Student: The target is Activator of Hsp90 ATPase homologue 1/2-like C-terminal domain-containing protein.

Its sequence: MPVTNVTHDIDTRTIVINAEFEAPIQRIWQIYADPRQLEKVWGPPSCPATFVDHNFKPGGRANYYMTGPDGERYAGWWEIIAIYEPNSLEFIDGFSDDKLNPVDNMPTSRNVYTFVEKDGRTLATYVSTFETAEALQQVLDMGVIEGASSAINQIDELVRS

The starting binder: MSEEERKEKLERIIERLLEGIGPDFESDEDAVYFLTSLVVKFGLYTVEELKEAAREVLERKKQ

Here is the predicted structure of the unmutated complex.
């Protein structure tokens, strides 16, 4: 199981997930740096992701959608804040309408993903921060920890193949 | 958890979400879209489960 620890804190509005991958850090980095790999892990298996924009640099944006079982598209976006290859990326993740226009009435998260290599393995820390304690509680109720863990499992499967 | 208990739990979650963010949706269809989009990101519930529960909650609020 790649996930080694999961915590959350209502006062700081954060979720922290630690994971360990049996892969070198550059392999893990490419999951995020290559949109064709990111697609394989970003959405749940039942609703695969498609990245239509992926400008992987500070100030860059990503635009993606997840395709539901009847072909419906559920869209989101990234605003990339910082990239320090291969050790960290920071981005804001939010929601879009079905025409890929960002919306203001859905929660956003600020995400810091960090990676260090040890003995040919990669130790990862995923920190997500939400705008309010209420927003954190809402996403917890909808399964954000389960979704993030599923995405991490998909990374593990991808890098072992 | 039984299918009925799971459905009732999801309906309560949706009611809480609509209290927080729901007043800004322009229509029920808009609400169903964005609630489904939230669920799809996390994968705990299926799209079908979410849509069924969301429509039930929204219909009850009209009565």
């Amino acid at each position: 199981m790649p996930v080694t620890n999961v915590t959350h804190d209502i006062d700081t509005r954060t979720i922290v997930i630690n994971a360990e991958f049996e892969a070198p850090i550059q392999r893990i980095w490419q999951i995020y740096a290559d949109p064709r790999q990111l697609e394989k892990v970003w959405g749940p298996p039942s609703c695969p992701a498609t990245f239509v924009d992926h400008n992987f640099k500070p100030g860059g944006r990503a635009n993606y959608y997840m395709t539901g079982p009847d072909g419906e598209r559920y869209a989101g976006w990234w605003e990339i804040i910082a990239i320090y290859e291969p050790n960290s990326l920071e981005f804001i993740d939010g929601f879009s309408d079905d025409k890929l226009n960002p919306v203001d009435n859905m929660p956003t998260s600020r995400n810091v993903y960090t990676f260090v290599e040890k003995d040919g393995r990669t130790l990862a820390t995923y920190v997500s921060t939400f705008e309010t304690a209420e927003a954190l509680q809402q996403v917890l109720d909808m399964g954000v920890i389960e979704g993030a863990s599923s995405a991490i499992n998909q990374i593990d499967e991808l890098v072992r193949s | 958890m039984s299918e009925e208990e799971r459905k009732e739990k999801l309906e309560r979650i949706i009611e809480r979400l609509l209290e927080g963010i729901g007043p800004d949706f322009e229509s029920d269809e808009d609400a169903v879209y964005f609630l489904t989009s939230l669920v799809v990101k996390f994968g705990l519930y299926t799209v079908e489960e979410l849509k069924e529960a969301a429509r039930e909650v929204l219909e009850r609020k009209k009565q």

Tutor: All structures and binding effects here are computed predictions, not measurements.

Student: With leucine in place of Ile21 and tryptophan in place of Leu35, does the binder become less sticky?

Tutor: Yes, it is predicted to be less sticky. Residue 21 shifts from target Met106 to Pro107, while residue 35 makes no lasting contact either way. The contacts leave the loss unexplained, and the starting design remains the current lead.

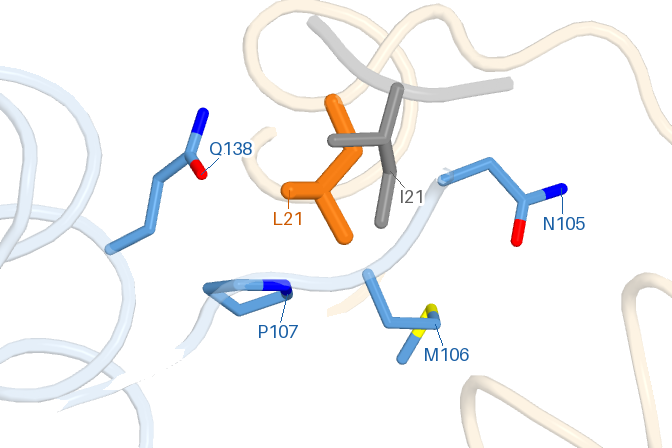
Leucine in place of binder Ile21 near target Met106 and Pro107, with the old side chain gray, the new orange and target residues blue. Throughout, dashed lines are the polar contacts of just the one model drawn; the text follows the consensus of the predictions, so the two can differ.

Student: Does histidine in place of Tyr33, with methionine in place of Thr36, gain or lose affinity?

Tutor: It loses much of its predicted affinity. On the second helix, Tyr33 hydrogen-bonds to the target backbone at Arg73 and Ala75; the shorter histidine bonds to Glu72 instead. Residue 36 still meets target Tyr74, so losing Tyr33 is the likelier cause.

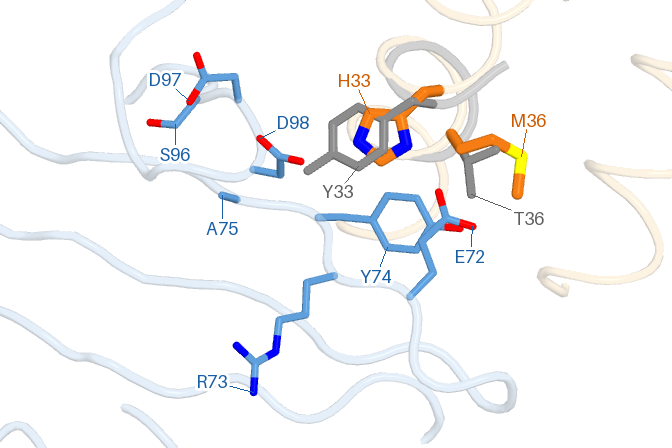
Histidine and methionine in place of Tyr33 and Thr36, near target Glu72 and Tyr74.

Student: Do glutamate in place of Leu17 and glutamine in place of Leu50 improve or spoil binding?

Tutor: They spoil modelled binding badly. Residue 17 keeps target Gln138 but loses Met142, which the new glutamine only grazes. Charge may suit that greasy patch poorly, or Leu50 may support the binder's core.

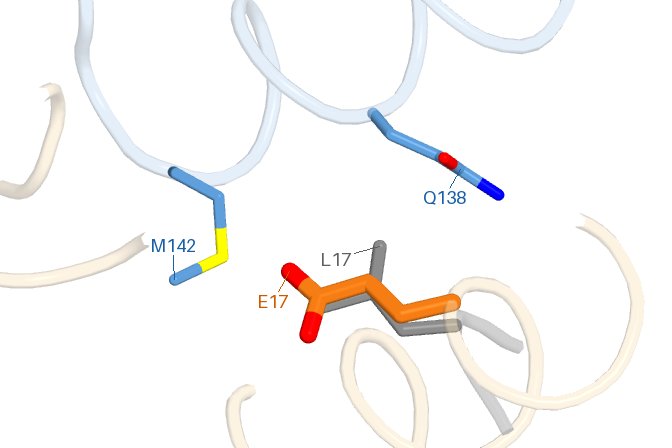
Glutamate in place of Leu17, near target Gln138 and Met142.

Student: Do glutamine in place of Arg16 and tyrosine in place of Leu44 favour binding?

Tutor: The prediction is that they disfavour it. Residue 16 loses its salt bridge to target Asp141. Loop residue 44 trades target Gly143 for Glu146 and a backbone hydrogen bond with Met142. Its ring may fit awkwardly, but neither change is isolated.

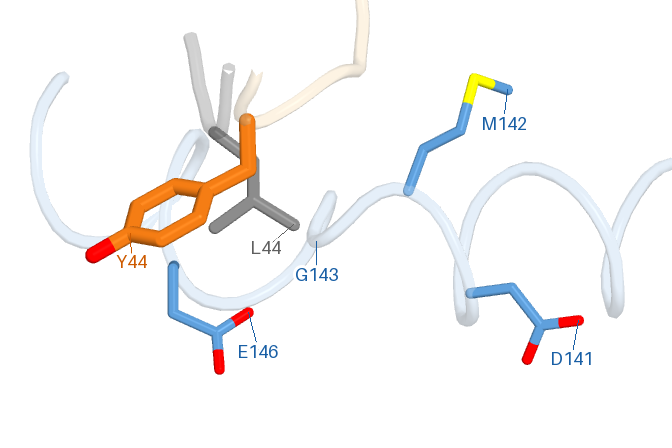
Tyrosine in place of Leu44, near target Met142, Gly143 and Glu146.

Student: Is phenylalanine in place of both Arg16 and Leu17 worse than the current lead?

Tutor: No, predicted binding is comparable, and the lead stays. The salt bridge disappears again, and residue 17 moves from target Gln138 and Met142 to Met106. That bridge seems dispensable.

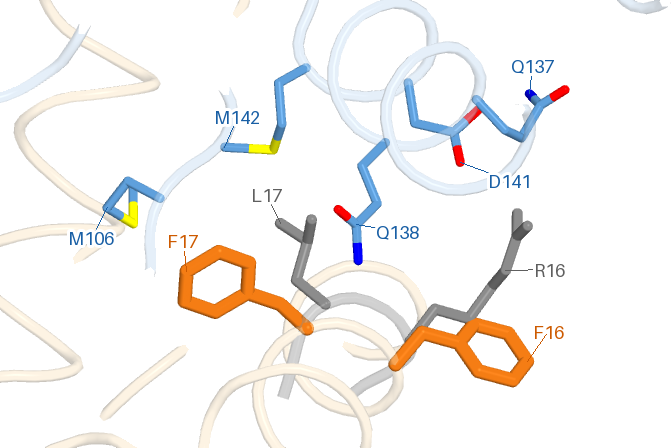
Phenylalanines in place of Arg16 and Leu17, near target Met106, Asp141 and Met142.

Student: Do isoleucine in place of Tyr33 and glutamate in place of Leu38 make the binder less sticky?

Tutor: Yes, far less in the model. Isoleucine cannot supply tyrosine's hydrogen bonds and touches only target Glu72. Residue 38 loses target Pro107 and brings charge against nonpolar Phe95 and Met106. Both changes plausibly hurt.

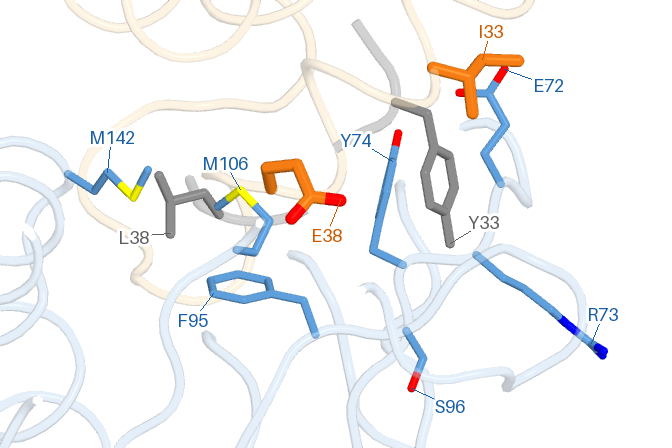
Isoleucine and glutamate in place of Tyr33 and Leu38, near target Glu72, Phe95 and Met106.

Student: Is affinity gained or lost with tyrosine in place of Ile13 and glutamine in place of Leu17?

Tutor: Neither; computed affinity is about the same, so neither is kept. Residue 13 trades target Asp141 for Gln138 and retains Met142, perhaps covering for residue 17, which now only brushes Gln138.

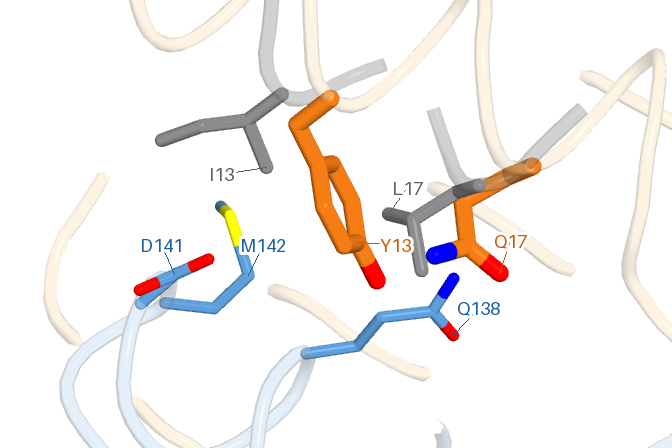
Tyrosine and glutamine in place of Ile13 and Leu17, near target Gln138 and Met142.

Student: Do isoleucine in place of Phe34 and asparagine in place of Phe42 improve or spoil binding?

Tutor: They are expected to spoil it severely. Residue 34 loses target Asp97 and Val103, keeping Met106. Residue 42 leaves target Val139 and Val144, and its new hydrogen bond to the Met142 backbone probably cannot repay the lost hydrophobic packing.

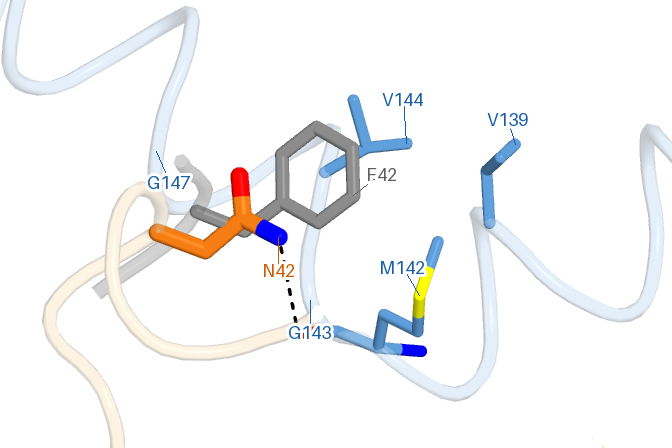
Asparagine in place of Phe42, near target Val139, Met142 and Val144.

Student: Do tyrosine in place of Phe25 and glutamine in place of Phe34 favour or disfavour binding?

Tutor: Neither, the predictions suggest, and the lead stands. Loop residue 25 loses a faint touch on target Asn105, and residue 34 lets go altogether. This tolerance points toward Phe42 as the previous round's main loss.

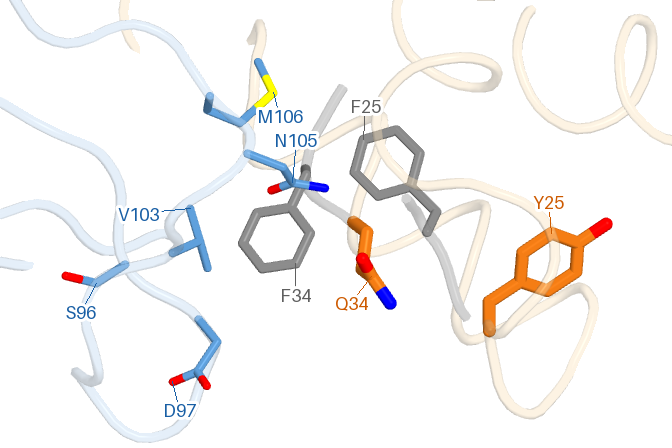
Tyrosine and glutamine in place of Phe25 and Phe34, near target Val103, Asn105 and Met106.

Student: Is tyrosine in place of Phe34, with valine in place of Leu44, worse than the current lead?

Tutor: No, it is predicted to bind better and becomes the lead. Tyr34 keeps the old ring's partners. Val44 adds target Glu146 and the Met142 backbone bond, as tyrosine does there, but also retains Gly143. A compact side chain may suit this loop, though either change could be responsible.

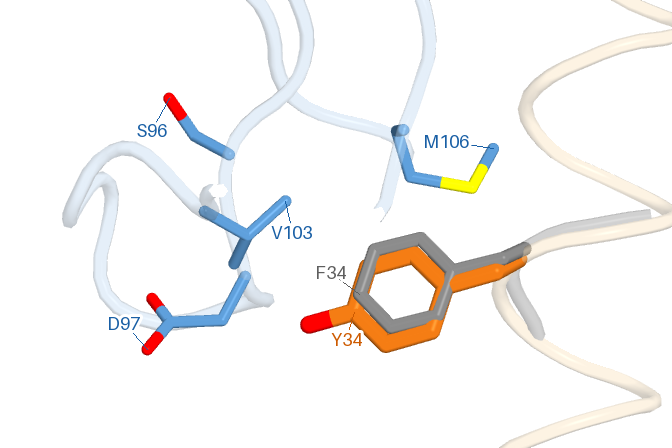
Tyrosine in place of Phe34, near target Asp97, Val103 and Met106.

Student: With alanine in place of Val40 and asparagine in place of Val47, is the binder less sticky?

Tutor: Yes, far less by prediction. In the lead, Val40 rests against target Pro44, Cys47 and Met66, and third-helix Val47 against Pro69. The variant cannot be placed reliably, so lost nonpolar packing is only an inference.

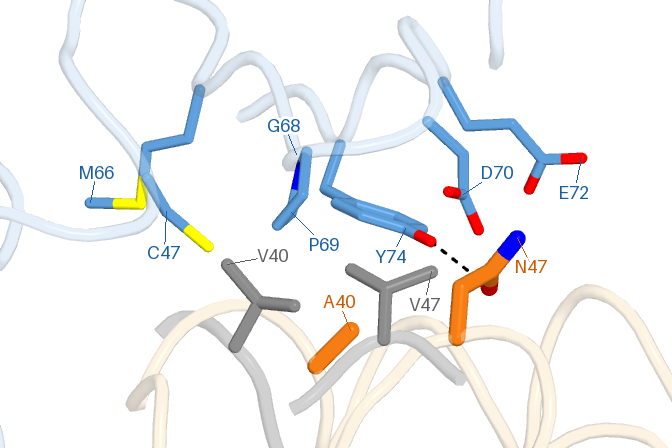
Alanine and asparagine in place of Val40 and Val47, near target Cys47, Met66 and Pro69.

Student: Does glutamine in place of Tyr34, with arginine in place of Lys62, gain or lose affinity?

Tutor: Neither; modelled affinity is similar, and the lead is unchanged. Residue 34 keeps only target Met106, and residue 62 has no stable partner before or after. Again the ring at 34 looks optional.

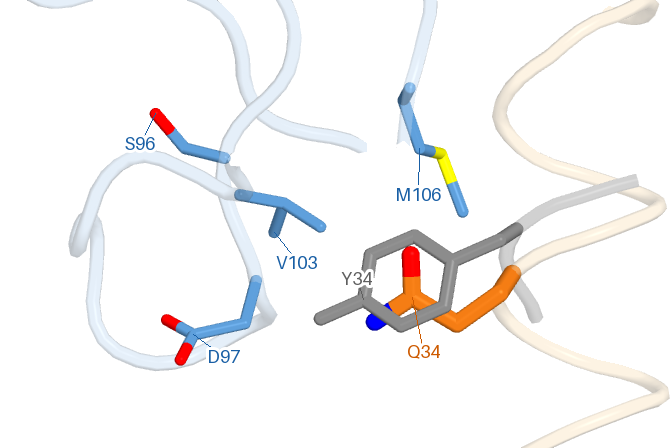
Glutamine in place of Tyr34, near target Asp97, Val103 and Met106.

Student: Does asparagine in place of both Tyr34 and Lys41 improve or spoil binding?

Tutor: It greatly spoils predicted binding. Lys41 forms a salt bridge with target Asp93 and hydrogen bonds with Tyr64 and the Gly94 backbone; short, neutral asparagine meets only Met66. Residue 34 also loses most of its contact, but its earlier tolerance makes Lys41 the likelier cause.

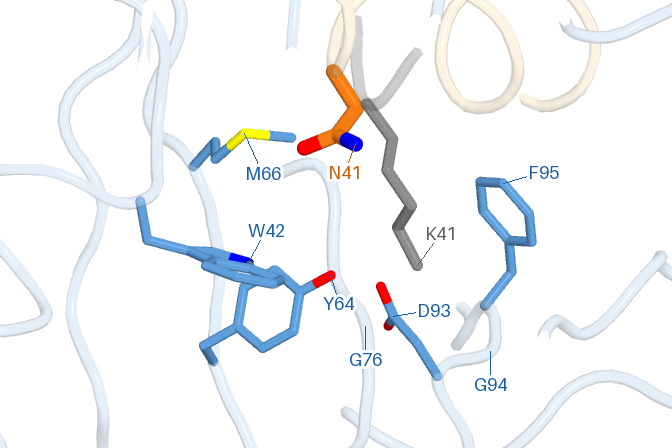
Asparagine in place of Lys41, near target Tyr64, Asp93 and Gly94.

Student: Do aspartate in place of Arg16 and tyrosine in place of Ile21 favour binding?

Tutor: They favour it in the model, and both join the lead. Asp16 swaps the salt bridge for a hydrogen bond to target Gln138, despite the like charge of nearby Glu134. Tyr21 settles on target Pro107, which isoleucine only skims. Aromatic rings often pack well against proline, which may contribute.

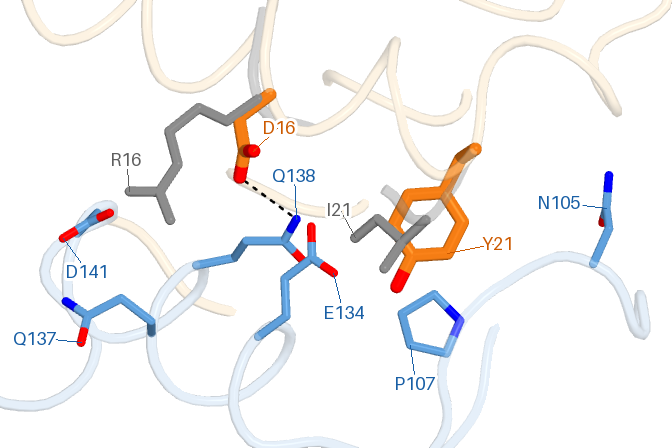
Aspartate and tyrosine in place of Arg16 and Ile21, near target Pro107, Glu134 and Gln138.

Student: Is isoleucine in place of both Tyr21 and Phe25 worse than the current lead?

Tutor: Yes, computed binding is worse. Residue 21 leaves target Pro107 for Met106, while residue 25 loses Met106 and scarcely reaches Asn105. The rings probably cover this target loop better.

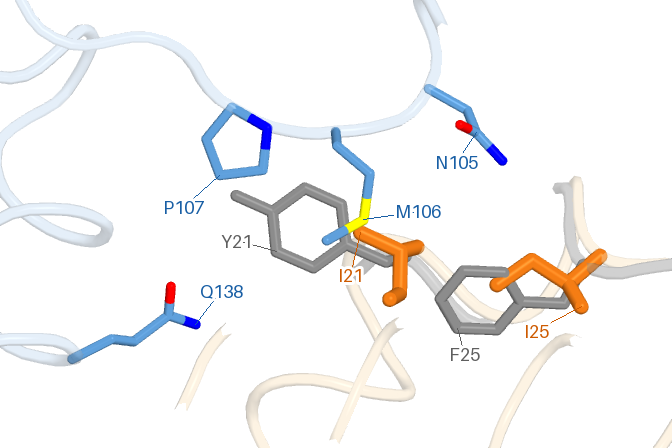
Isoleucines in place of Tyr21 and Phe25, near target Asn105, Met106 and Pro107.

Student: Do glutamate in place of Tyr34 and threonine in place of Val40 reduce stickiness?

Tutor: Yes, predicted stickiness falls sharply. Glutamate keeps only target Met106 and may be repelled by Asp97. The more polar threonine leaves target Pro44, Cys47 and Met66 for Tyr74. Either could account for the loss.

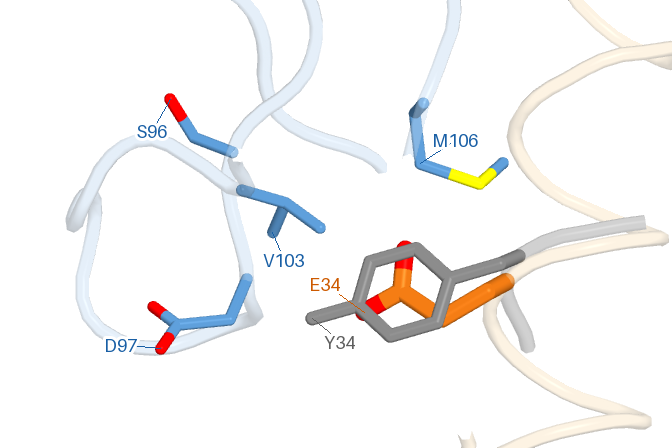
Glutamate in place of Tyr34, near target Asp97 and Met106.

Student: Does threonine in place of Gly20, with tyrosine in place of Asp24, gain or lose affinity?

Tutor: It gains predicted affinity, and both changes are kept. Where glycine makes no lasting contact, Thr20 hydrogen-bonds to target Glu134 and Gln138. Tyr24 lies against target Asn105, as aspartate does. The new bonds plausibly help, though the larger ring may too.

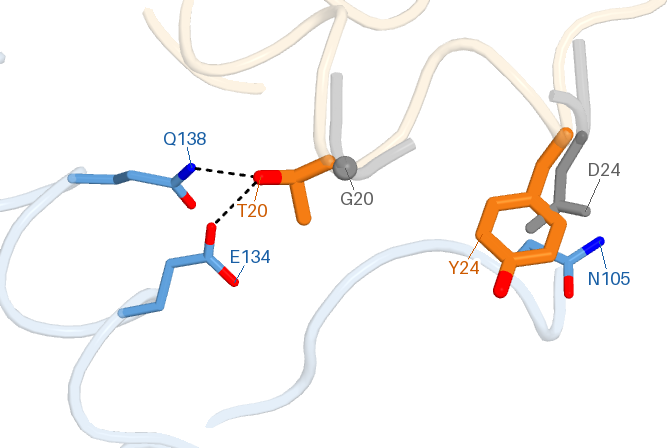
Threonine and tyrosine in place of Gly20 and Asp24, near target Asn105, Glu134 and Gln138.

Student: Which design is best overall?

Tutor: This one, predicted to bind far better than the start. It carries Asp16, Thr20, Tyr21, Tyr24, Tyr34 and Val44.

Its sequence: MSEEERKEKLERIIEDLLETYGPYFESDEDAVYYLTSLVVKFGVYTVEELKEAAREVLERKKQ

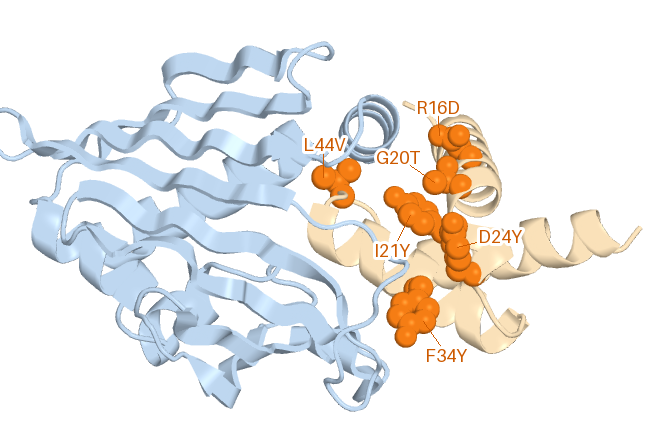
The final complex, with the target pale blue, the binder pale orange and changed side chains as orange spheres.

Student: What does this target want from a binder?

Tutor: The changes come in pairs, so individual roles are inferred. The predictions favour an interface carried by the binder's second helix: Tyr33 for hydrogen bonds to the target backbone, Lys41 for a long positive reach to target Asp93, and Leu38, Val40 and Phe42 for hydrophobic packing.

Around those, they favour compact valine at 44, rings at 21, 24 and 25 along target Asn105 to Pro107, and a small hydrogen-bonding side chain at 20. Binder positions 16, 17 and 34 are more forgiving, although designs with glutamate at 17 or 34 fare poorly. The predictions argue against charge at 38, smaller or more polar residues at 40 and 42, and shortening Tyr33 or Lys41.